Designing a nanobody against a bacterial response regulator

The target, a response regulator transcription factor from the Terrabacteria group, or possibly one domain of it: MDYENTHQLTDHQIRILRLVSHGLTNKEIAGFLKVKERTVEFHLSQIFQRLEVSSRTAAVLKAERLGLLNRRYR

The starting binder, a nanobody of 123 residues, numbered sequentially rather than by an antibody scheme: QVQLVESGGGLVQAGGSLRLSCAASGRTLADADFAWFRQAPGKEREFVAAVDADGSTNYADSVKGRFTISRDNAKNTVFLQMNSLKPEDTAVYYCAALSVSDSDPKQGSELYWGQGTQVTVSS

Computed backbone of the complex, before any changes:
């Protein structure tokens, strides 16, 4: 039923990945979103797992290919 | 379409104060989270302060107690009041806005940056 959802990210995780795509560090992201740096690390680990990638660069590239960071009609 | 313009930078003696402004245009960003970052020559950019759409704030440890971020949604503007300035605060200060999705739940967030304003604190 949900086999197409293996790459689903939460809205919060999409925000984190958007900030990663702009070159922000985990510390900067944590400050911006008012969370602990370990919370950012946790979400990135989940993002990597869900996208089946092992790096920040690969995560951004795959998210762009999947349209997860695109605006629909801006 | 969305543009952020910083102003209020300049040269100030240590111990002095400056107030930076970040004016947004193109549309109202009342739903956005705003942040200030800074970058000194030859150093990595660092987070300074943030304010979310609900008015909740966060600060880097290096500026707590000296800097205050605030927002005025009627003016579509964010401020950074910088008191007790130190030479270590010398940097270009950048405003950033993380806009949440509008009425379409499948729209992602977008990050906007200003061009920066120079703050120079002399001994």
């Amino acid at each position: 039923m949900d086999y197409e959802n293996t790459h689903q990210l939460t809205d919060h995780q999409i925000r984190i990945l958007r900030l990663v795509s702009h070159g922000l560090t985990n510390k900067e992201i944590a400050g911006f979103l008012k969370v602990k740096e370990r919370t950012v690390e946790f979400h990135l680990s989940q993002i990597f797992q869900r996208l089946e990638v092992s790096s920040r660069t690969a995560a951004v590239l795959k998210a762009e290919r999947l349209g997860l960071l695109n605006r629909r009609y801006r | 379409q969305v543009q952020l313009v910083e102003s209020g930078g300049g040269l100030v003696q240590a111990g002095g104060s400056l107030r930076l402004s970040c004016a947004a245009s193109g549309r109202t960003l009342a739903d956005a989270d705003f942040a200030w970052f800074r970058q000194a020559p030859g150093k990595e950019r660092e987070f300074v302060a943030a304010v979310d759409a609900d008015g909740s704030t966060n600060y880097a440890d290096s500026v707590k107690g000296r800097f205050t971020i605030s927002r005025d949604n009627a003016k579509n503007t964010v401020f950074l009041q910088m008191n007790s300035l130190k030479p270590e605060d010398t940097a270009v200060y950048y405003c950033a806005a993380l806009s949440v999705s509008d009425s379409d739940p499948k729209q992602g967030s977008e990050l906007y940056w200003g061009q920066g304003t120079q703050v120079t604190v002399s001994s």

The site was a largely helical patch including the target's Leu19, His22, Glu28, Gly31 and Phe32, with Lys34 in an adjoining loop. The binder's Asp33 and Ala35 (CDR1), Phe37 and Phe47 (framework), Ala50 (CDR2), and Leu98 and Leu111 (CDR3) surrounded the target's Phe32. Framework Arg45 formed a salt bridge with target Glu28, and CDR2 residues 56 to 58 met target Lys34.

All structures and binding outcomes here were computed, not measured. Each candidate made one or more swaps in the binder and was compared with the parent, the best design up to that point.

The candidate bearing T57Y in CDR2, with S99W and S109Y in CDR3, was predicted to engage the target less tightly than the parent. Position 57 kept its backbone hydrogen bond to target Lys34, and position 99 still had no steady partner. Tyr109 made a backbone hydrogen bond to target Arg18, which serine had only grazed. These contacts did not explain the decline, and the start remained the parent.

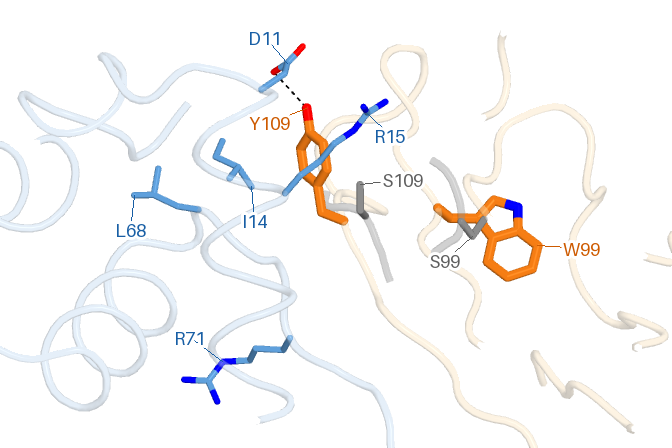
S109Y and S99W near target Ile14, Arg15 and Arg71, with old side chains gray, new ones orange and target residues blue. Only one of the repeated predictions is pictured each time, with dashes for its possible hydrogen bonds; the text goes by what most predictions agree on, which may be fewer bonds.

When S56R was applied to CDR2, predicted binding stayed flat. Ser56 had hydrogen-bonded to target Lys34, whereas arginine, positively charged like lysine, found no lasting contact. That bond therefore seemed dispensable, but the swap was not kept.

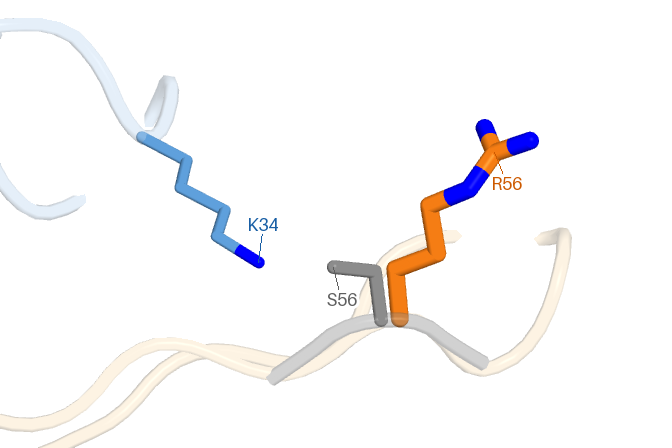
S56R beside target Lys34.

With F34W in CDR1, the modelled interaction was about as strong as before. The pose shifted, but tryptophan, like phenylalanine, only brushed target Phe32. The larger ring offered no evident benefit, and the parent stood.

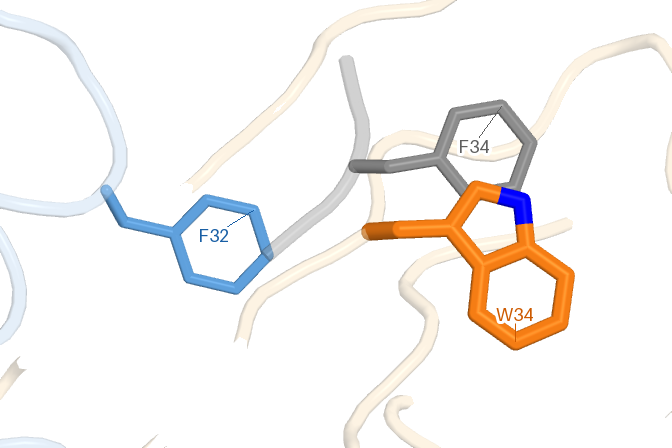
F34W beside target Phe32.

Under the S109A swap in CDR3, interaction with the target was predicted to be favoured. Ser109 had grazed target Arg18 and Arg71. Ala109 made a backbone hydrogen bond to Arg18, and the binder's Gln107 came to rest against target Asn70. Tyr109 had made the same bond in a weaker candidate, so alanine's small, nonpolar side chain may also have helped the loop settle. This became the parent.

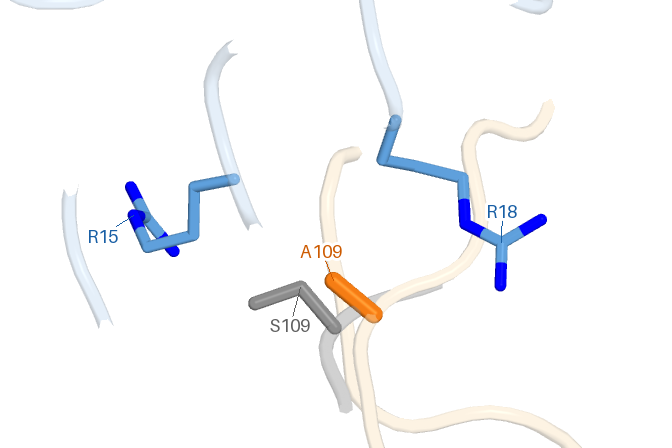
S109A with target Arg15 and Arg18.

Set against that parent, L111Q in CDR3 came out far worse in predicted binding. Leu111 had nestled against target Leu19, His22 and Phe32, while the variant could not be placed reliably. A polar amide probably suited this greasy surface poorly, and leucine stayed.

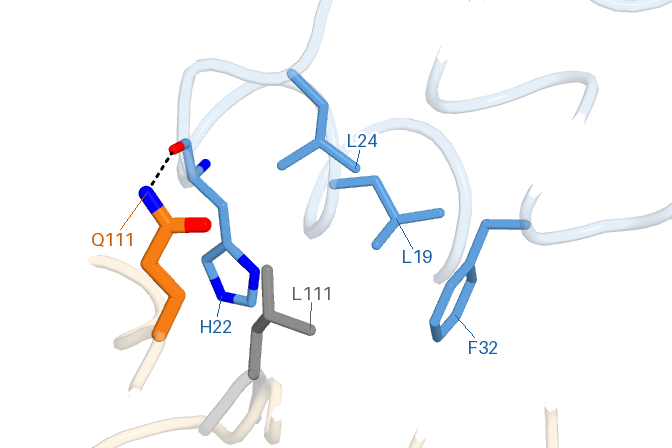
L111Q among target Leu19, His22, Leu24 and Phe32.

The thing to know about N58Y in CDR2 was that it greatly weakened the predicted interaction. Asn58 had hydrogen-bonded to the backbone of target Gly31 and lain against Lys34. Tyrosine left the binder's position uncertain, perhaps because its ring could neither fit there nor reproduce the short amide's bond. It was discarded.

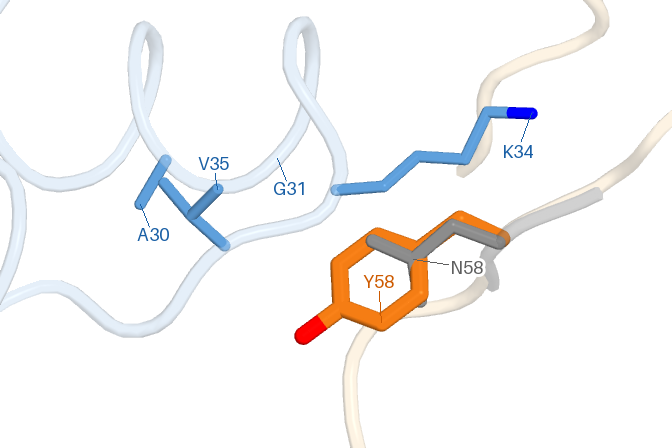
N58Y near target Ala30, Gly31 and Lys34.

The binder bearing S103K in CDR3 was expected to engage the target about as tightly as the parent. Neither serine nor lysine held a steady contact, so the added charge apparently had little to act on. The parent was retained.

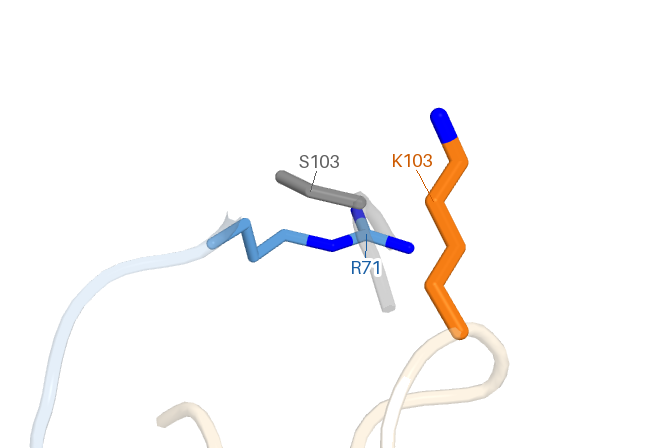
S103K near target Arg71, with the old binder laid onto the new pose.

When S103Y, K106R and Q107R were applied together in CDR3, computed binding stayed roughly level. Positions 103 and 106 remained without stable partners, and Arg107 gave up glutamine's packing against target Asn70. That contact seemed to matter little, and none of these swaps was adopted here.

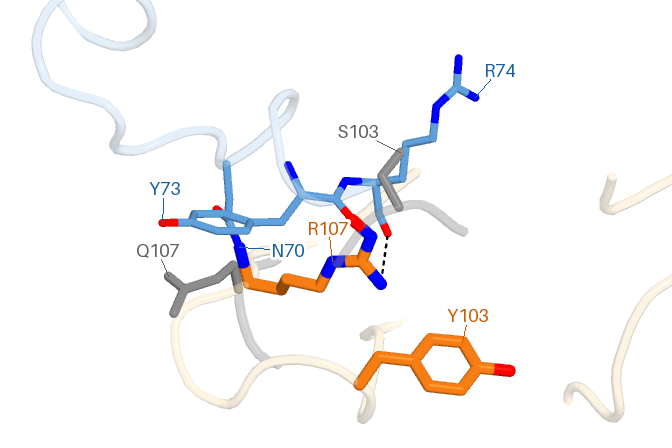
Q107R and S103Y near target Asn70, Tyr73 and Arg74.

With T57G in CDR2, plus L98V and L111M in CDR3, the predicted interaction was severely undermined, and no trustworthy pose emerged. Thr57 had bonded through its backbone to target Lys34, and both leucines had covered target Leu19 and Phe32. Reshaping that hydrophobic cluster was a plausible cause, though glycine could also have loosened CDR2. All were dropped.

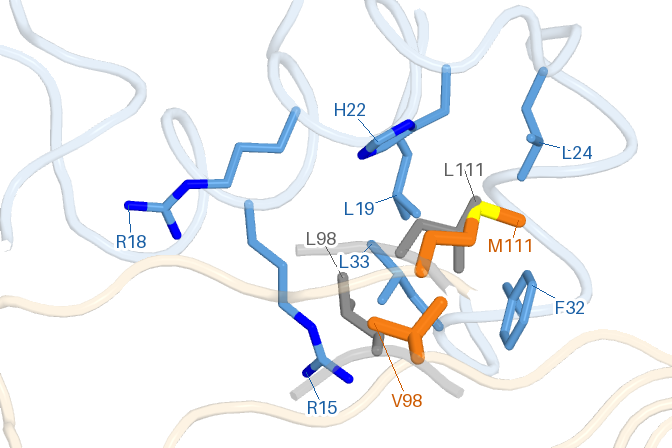
L111M and L98V around target Leu19, His22 and Phe32.

Under the combination of D33G in CDR1 with L98G and Q107R in CDR3, modelled binding was strongly disfavoured. In the parent, Asp33 formed a salt bridge with target Arg15, Leu98 touched target Arg15, Leu19 and Phe32, and Gln107 met target Asn70. The variant had no dependable placement and was set aside. Since Q107R had been tolerated earlier, the glycines, which removed a charge and a hydrophobic side chain, were the likelier culprits.

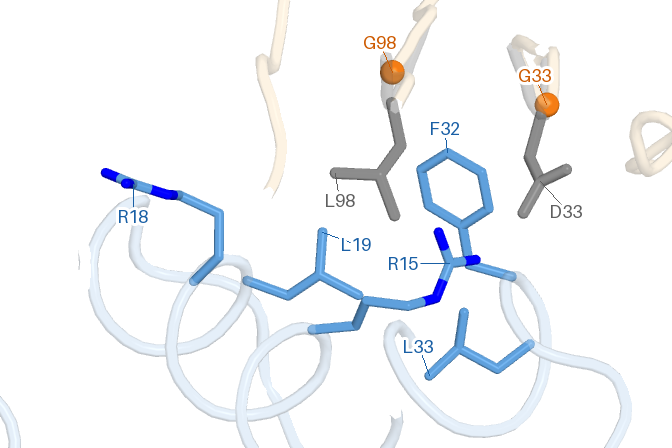
L98G and D33G near target Arg15, Leu19 and Phe32, with the variant laid onto the earlier design's pose.

Compared with the parent, L98F alone in CDR3 was far worse in predicted binding. Phenylalanine still reached target Leu19 and Phe32 but traded Arg15 for Arg18, and the pose moved. The binder's Ala50 left target Phe32, Gln107 left target Asn70, and Ala109 lost its bond to target Arg18. New contacts from binder Asp33 to target Phe32 and binder Asp54 to target Arg74 did not compensate. The ring was probably too bulky, so leucine remained.

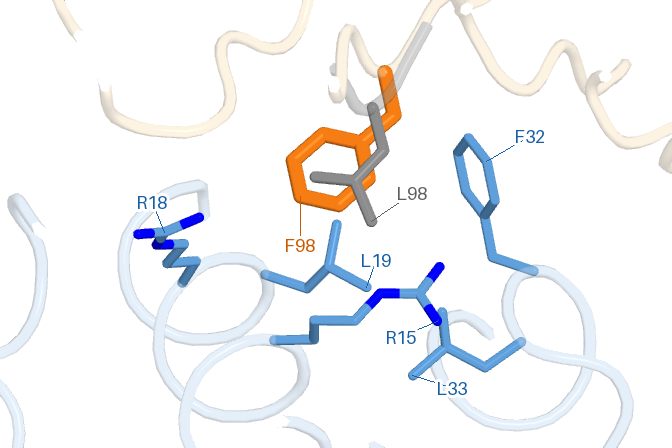
L98F among target Arg15, Arg18, Leu19 and Phe32.

The point about A35P in CDR1, S56M in CDR2 and D104N in CDR3 was that together they sharply weakened predicted binding, leaving the pose unresolved. Ala35 had touched target Phe32, Ser56 had bonded to target Lys34, and Asp104 to target Asn70. Proline may have distorted the backbone beside Phe32, but its effect was not isolated. The parent stood.

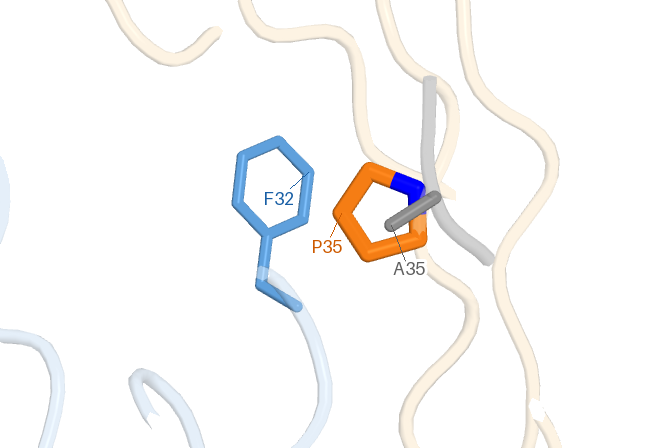
A35P beside target Phe32.

The binder bearing D54G in CDR2, with S103Y and G108L in CDR3, was predicted to engage the target more tightly than the parent. None of these positions had held a steady contact, and Gly54 still did not. Tyr103 now lay against target Arg71 and Arg72, as aromatic rings often do with arginine, while Leu108 met the hydrophobic target residues Ile14 and Leu68. Framework Trp113 gained a hydrogen bond to target His22, and Gln107 left target Asn70. Tyr103 had found no partner in an earlier combination, so credit belonged to the set, which was carried into the new parent.

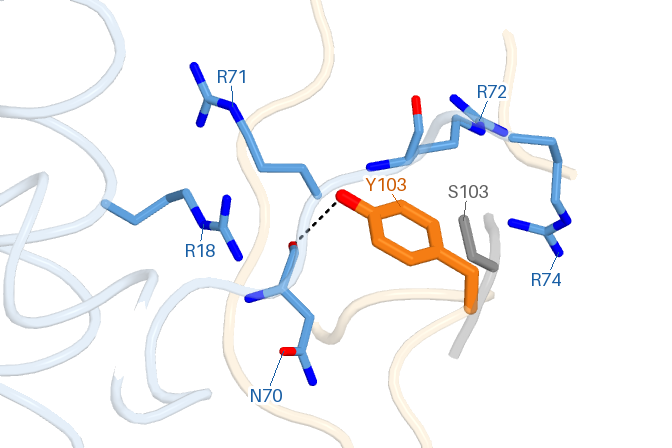
S103Y near target Asn70, Arg71 and Arg72.

When K106R, Q107R and E110D were applied to CDR3, expected binding fell steeply. Arg106 bonded to the backbone of target Gly67, which lysine had only skimmed, and position 107 stayed free. Glu110 had packed and formed a salt bridge with target Arg18 and hydrogen-bonded to His22, but Asp110 made only glancing contacts. Binder Leu108 gained target Leu69 and Asn70, while Tyr103 lost target Arg71 and Asp104 lost Asn70. The shorter acid seemed the likeliest cause, and the candidate was dropped.

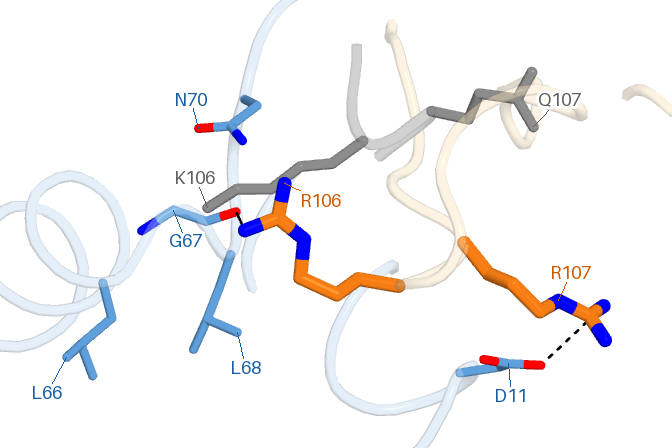
K106R and Q107R near target Gly67, Leu68 and Asn70, with the old binder laid onto the new pose.

With S101Y in CDR3, the predicted interaction was weakened. Neither residue held the target steadily, yet binder Tyr103 lost target Arg71 and Arg72, and Asp104 lost its bond to target Asn70. Although binder Ala96 gained target Phe32, the added bulk may have displaced the loop. Serine stayed.

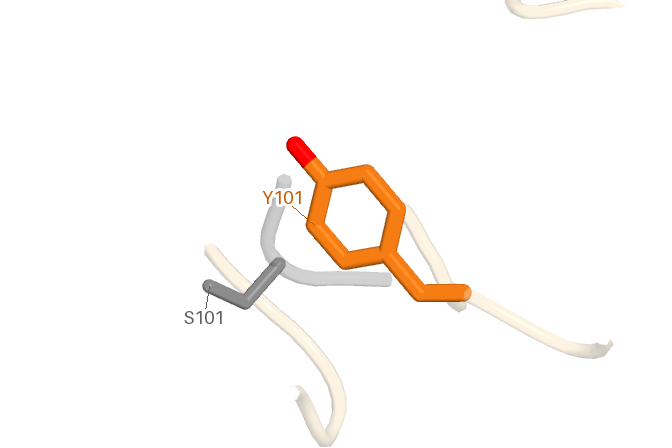
S101Y, with the old binder laid onto the new pose and no target residue close enough to draw.

Under E110D alone in CDR3, computed binding was heavily disfavoured. Aspartate kept the hydrogen bond to target His22 but lost glutamate's salt bridge and packing with Arg18. Binder Leu108 picked up target Asn70 as Asp104 let go of it, and Trp113 lost its bond to His22. The charge was unchanged, so glutamate's extra methylene apparently supplied essential reach. Glutamate was retained.

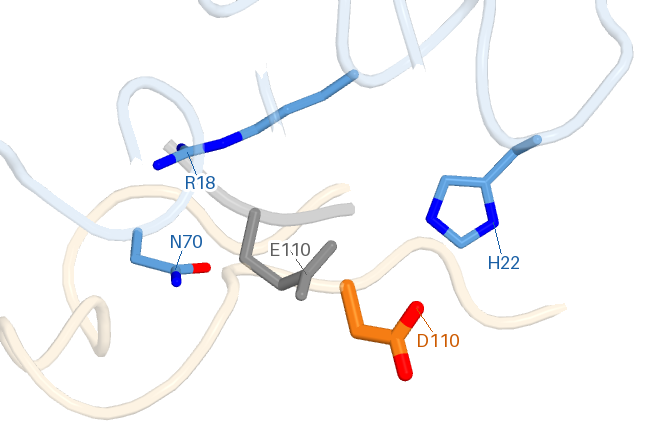
E110D with target Arg18, His22 and Asn70.

Set beside the parent, V100L, S101Y and K106R in CDR3 came out worse in predicted binding. Leu100 gained packing on target Arg15, Arg106 made a backbone hydrogen bond to target Arg71, and Leu108 reached target Leu69, while Tyr101 remained unpartnered. Binder Tyr103 and Asp104 suffered the same losses as with S101Y alone, suggesting that this swap again disturbed the loop. The parent was kept.

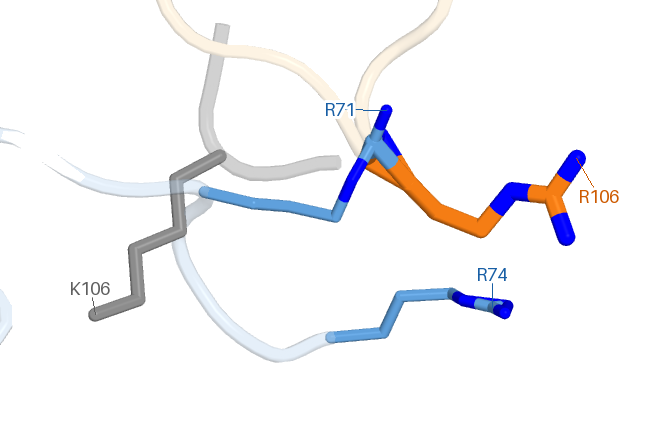
K106R near target Arg71 and Arg74, with the old binder laid onto the new pose.

The best design overall carried D54G, S103Y, G108L and S109A. It was predicted to bind far better than the start, with a confidently modelled interface.

Its sequence: QVQLVESGGGLVQAGGSLRLSCAASGRTLADADFAWFRQAPGKEREFVAAVDAGGSTNYADSVKGRFTISRDNAKNTVFLQMNSLKPEDTAVYYCAALSVSDYDPKQLAELYWGQGTQVTVSS

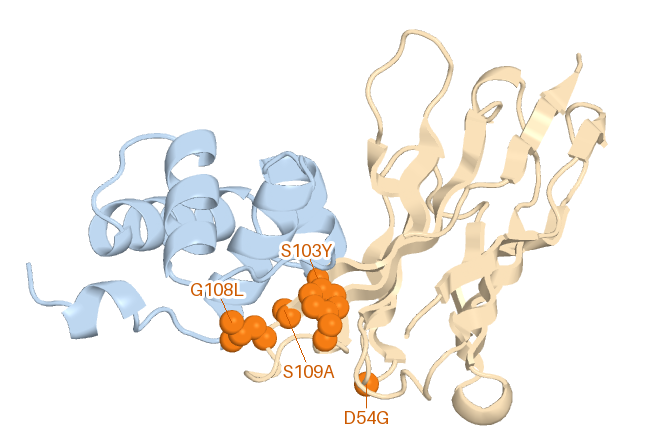
The final complex, with the target pale blue, the binder pale orange and side chains that differ from the start as orange spheres.

Taken together, the predictions favoured a closely fitted hydrophobic cover over target Leu19 and Phe32. On the binder, that meant leucines at 98 and 111, supported around Phe32 by Ala35, Phe37, Phe47 and Ala50. Around this core they favoured a compact amide at 58 for the backbone of target Gly31, a small alanine at 109, and an acid of glutamate's length at 110 for target Arg18. Binder Asp33 and Arg45 supplied charges complementary to target Arg15 and Glu28, though neither was tested alone. Tyr103 against target Arg71 and Arg72 and Leu108 against target Ile14 and Leu68 were favoured as a set with Gly54.

The predictions argued against a polar residue at binder position 111, aromatic bulk at 58, 98 or 101, and a shorter acid at 110. Extra positive charge at 56, 103, 106 or 107 brought no predicted gain, and new contacts did not help when they came at the expense of those already holding CDR3 against the target.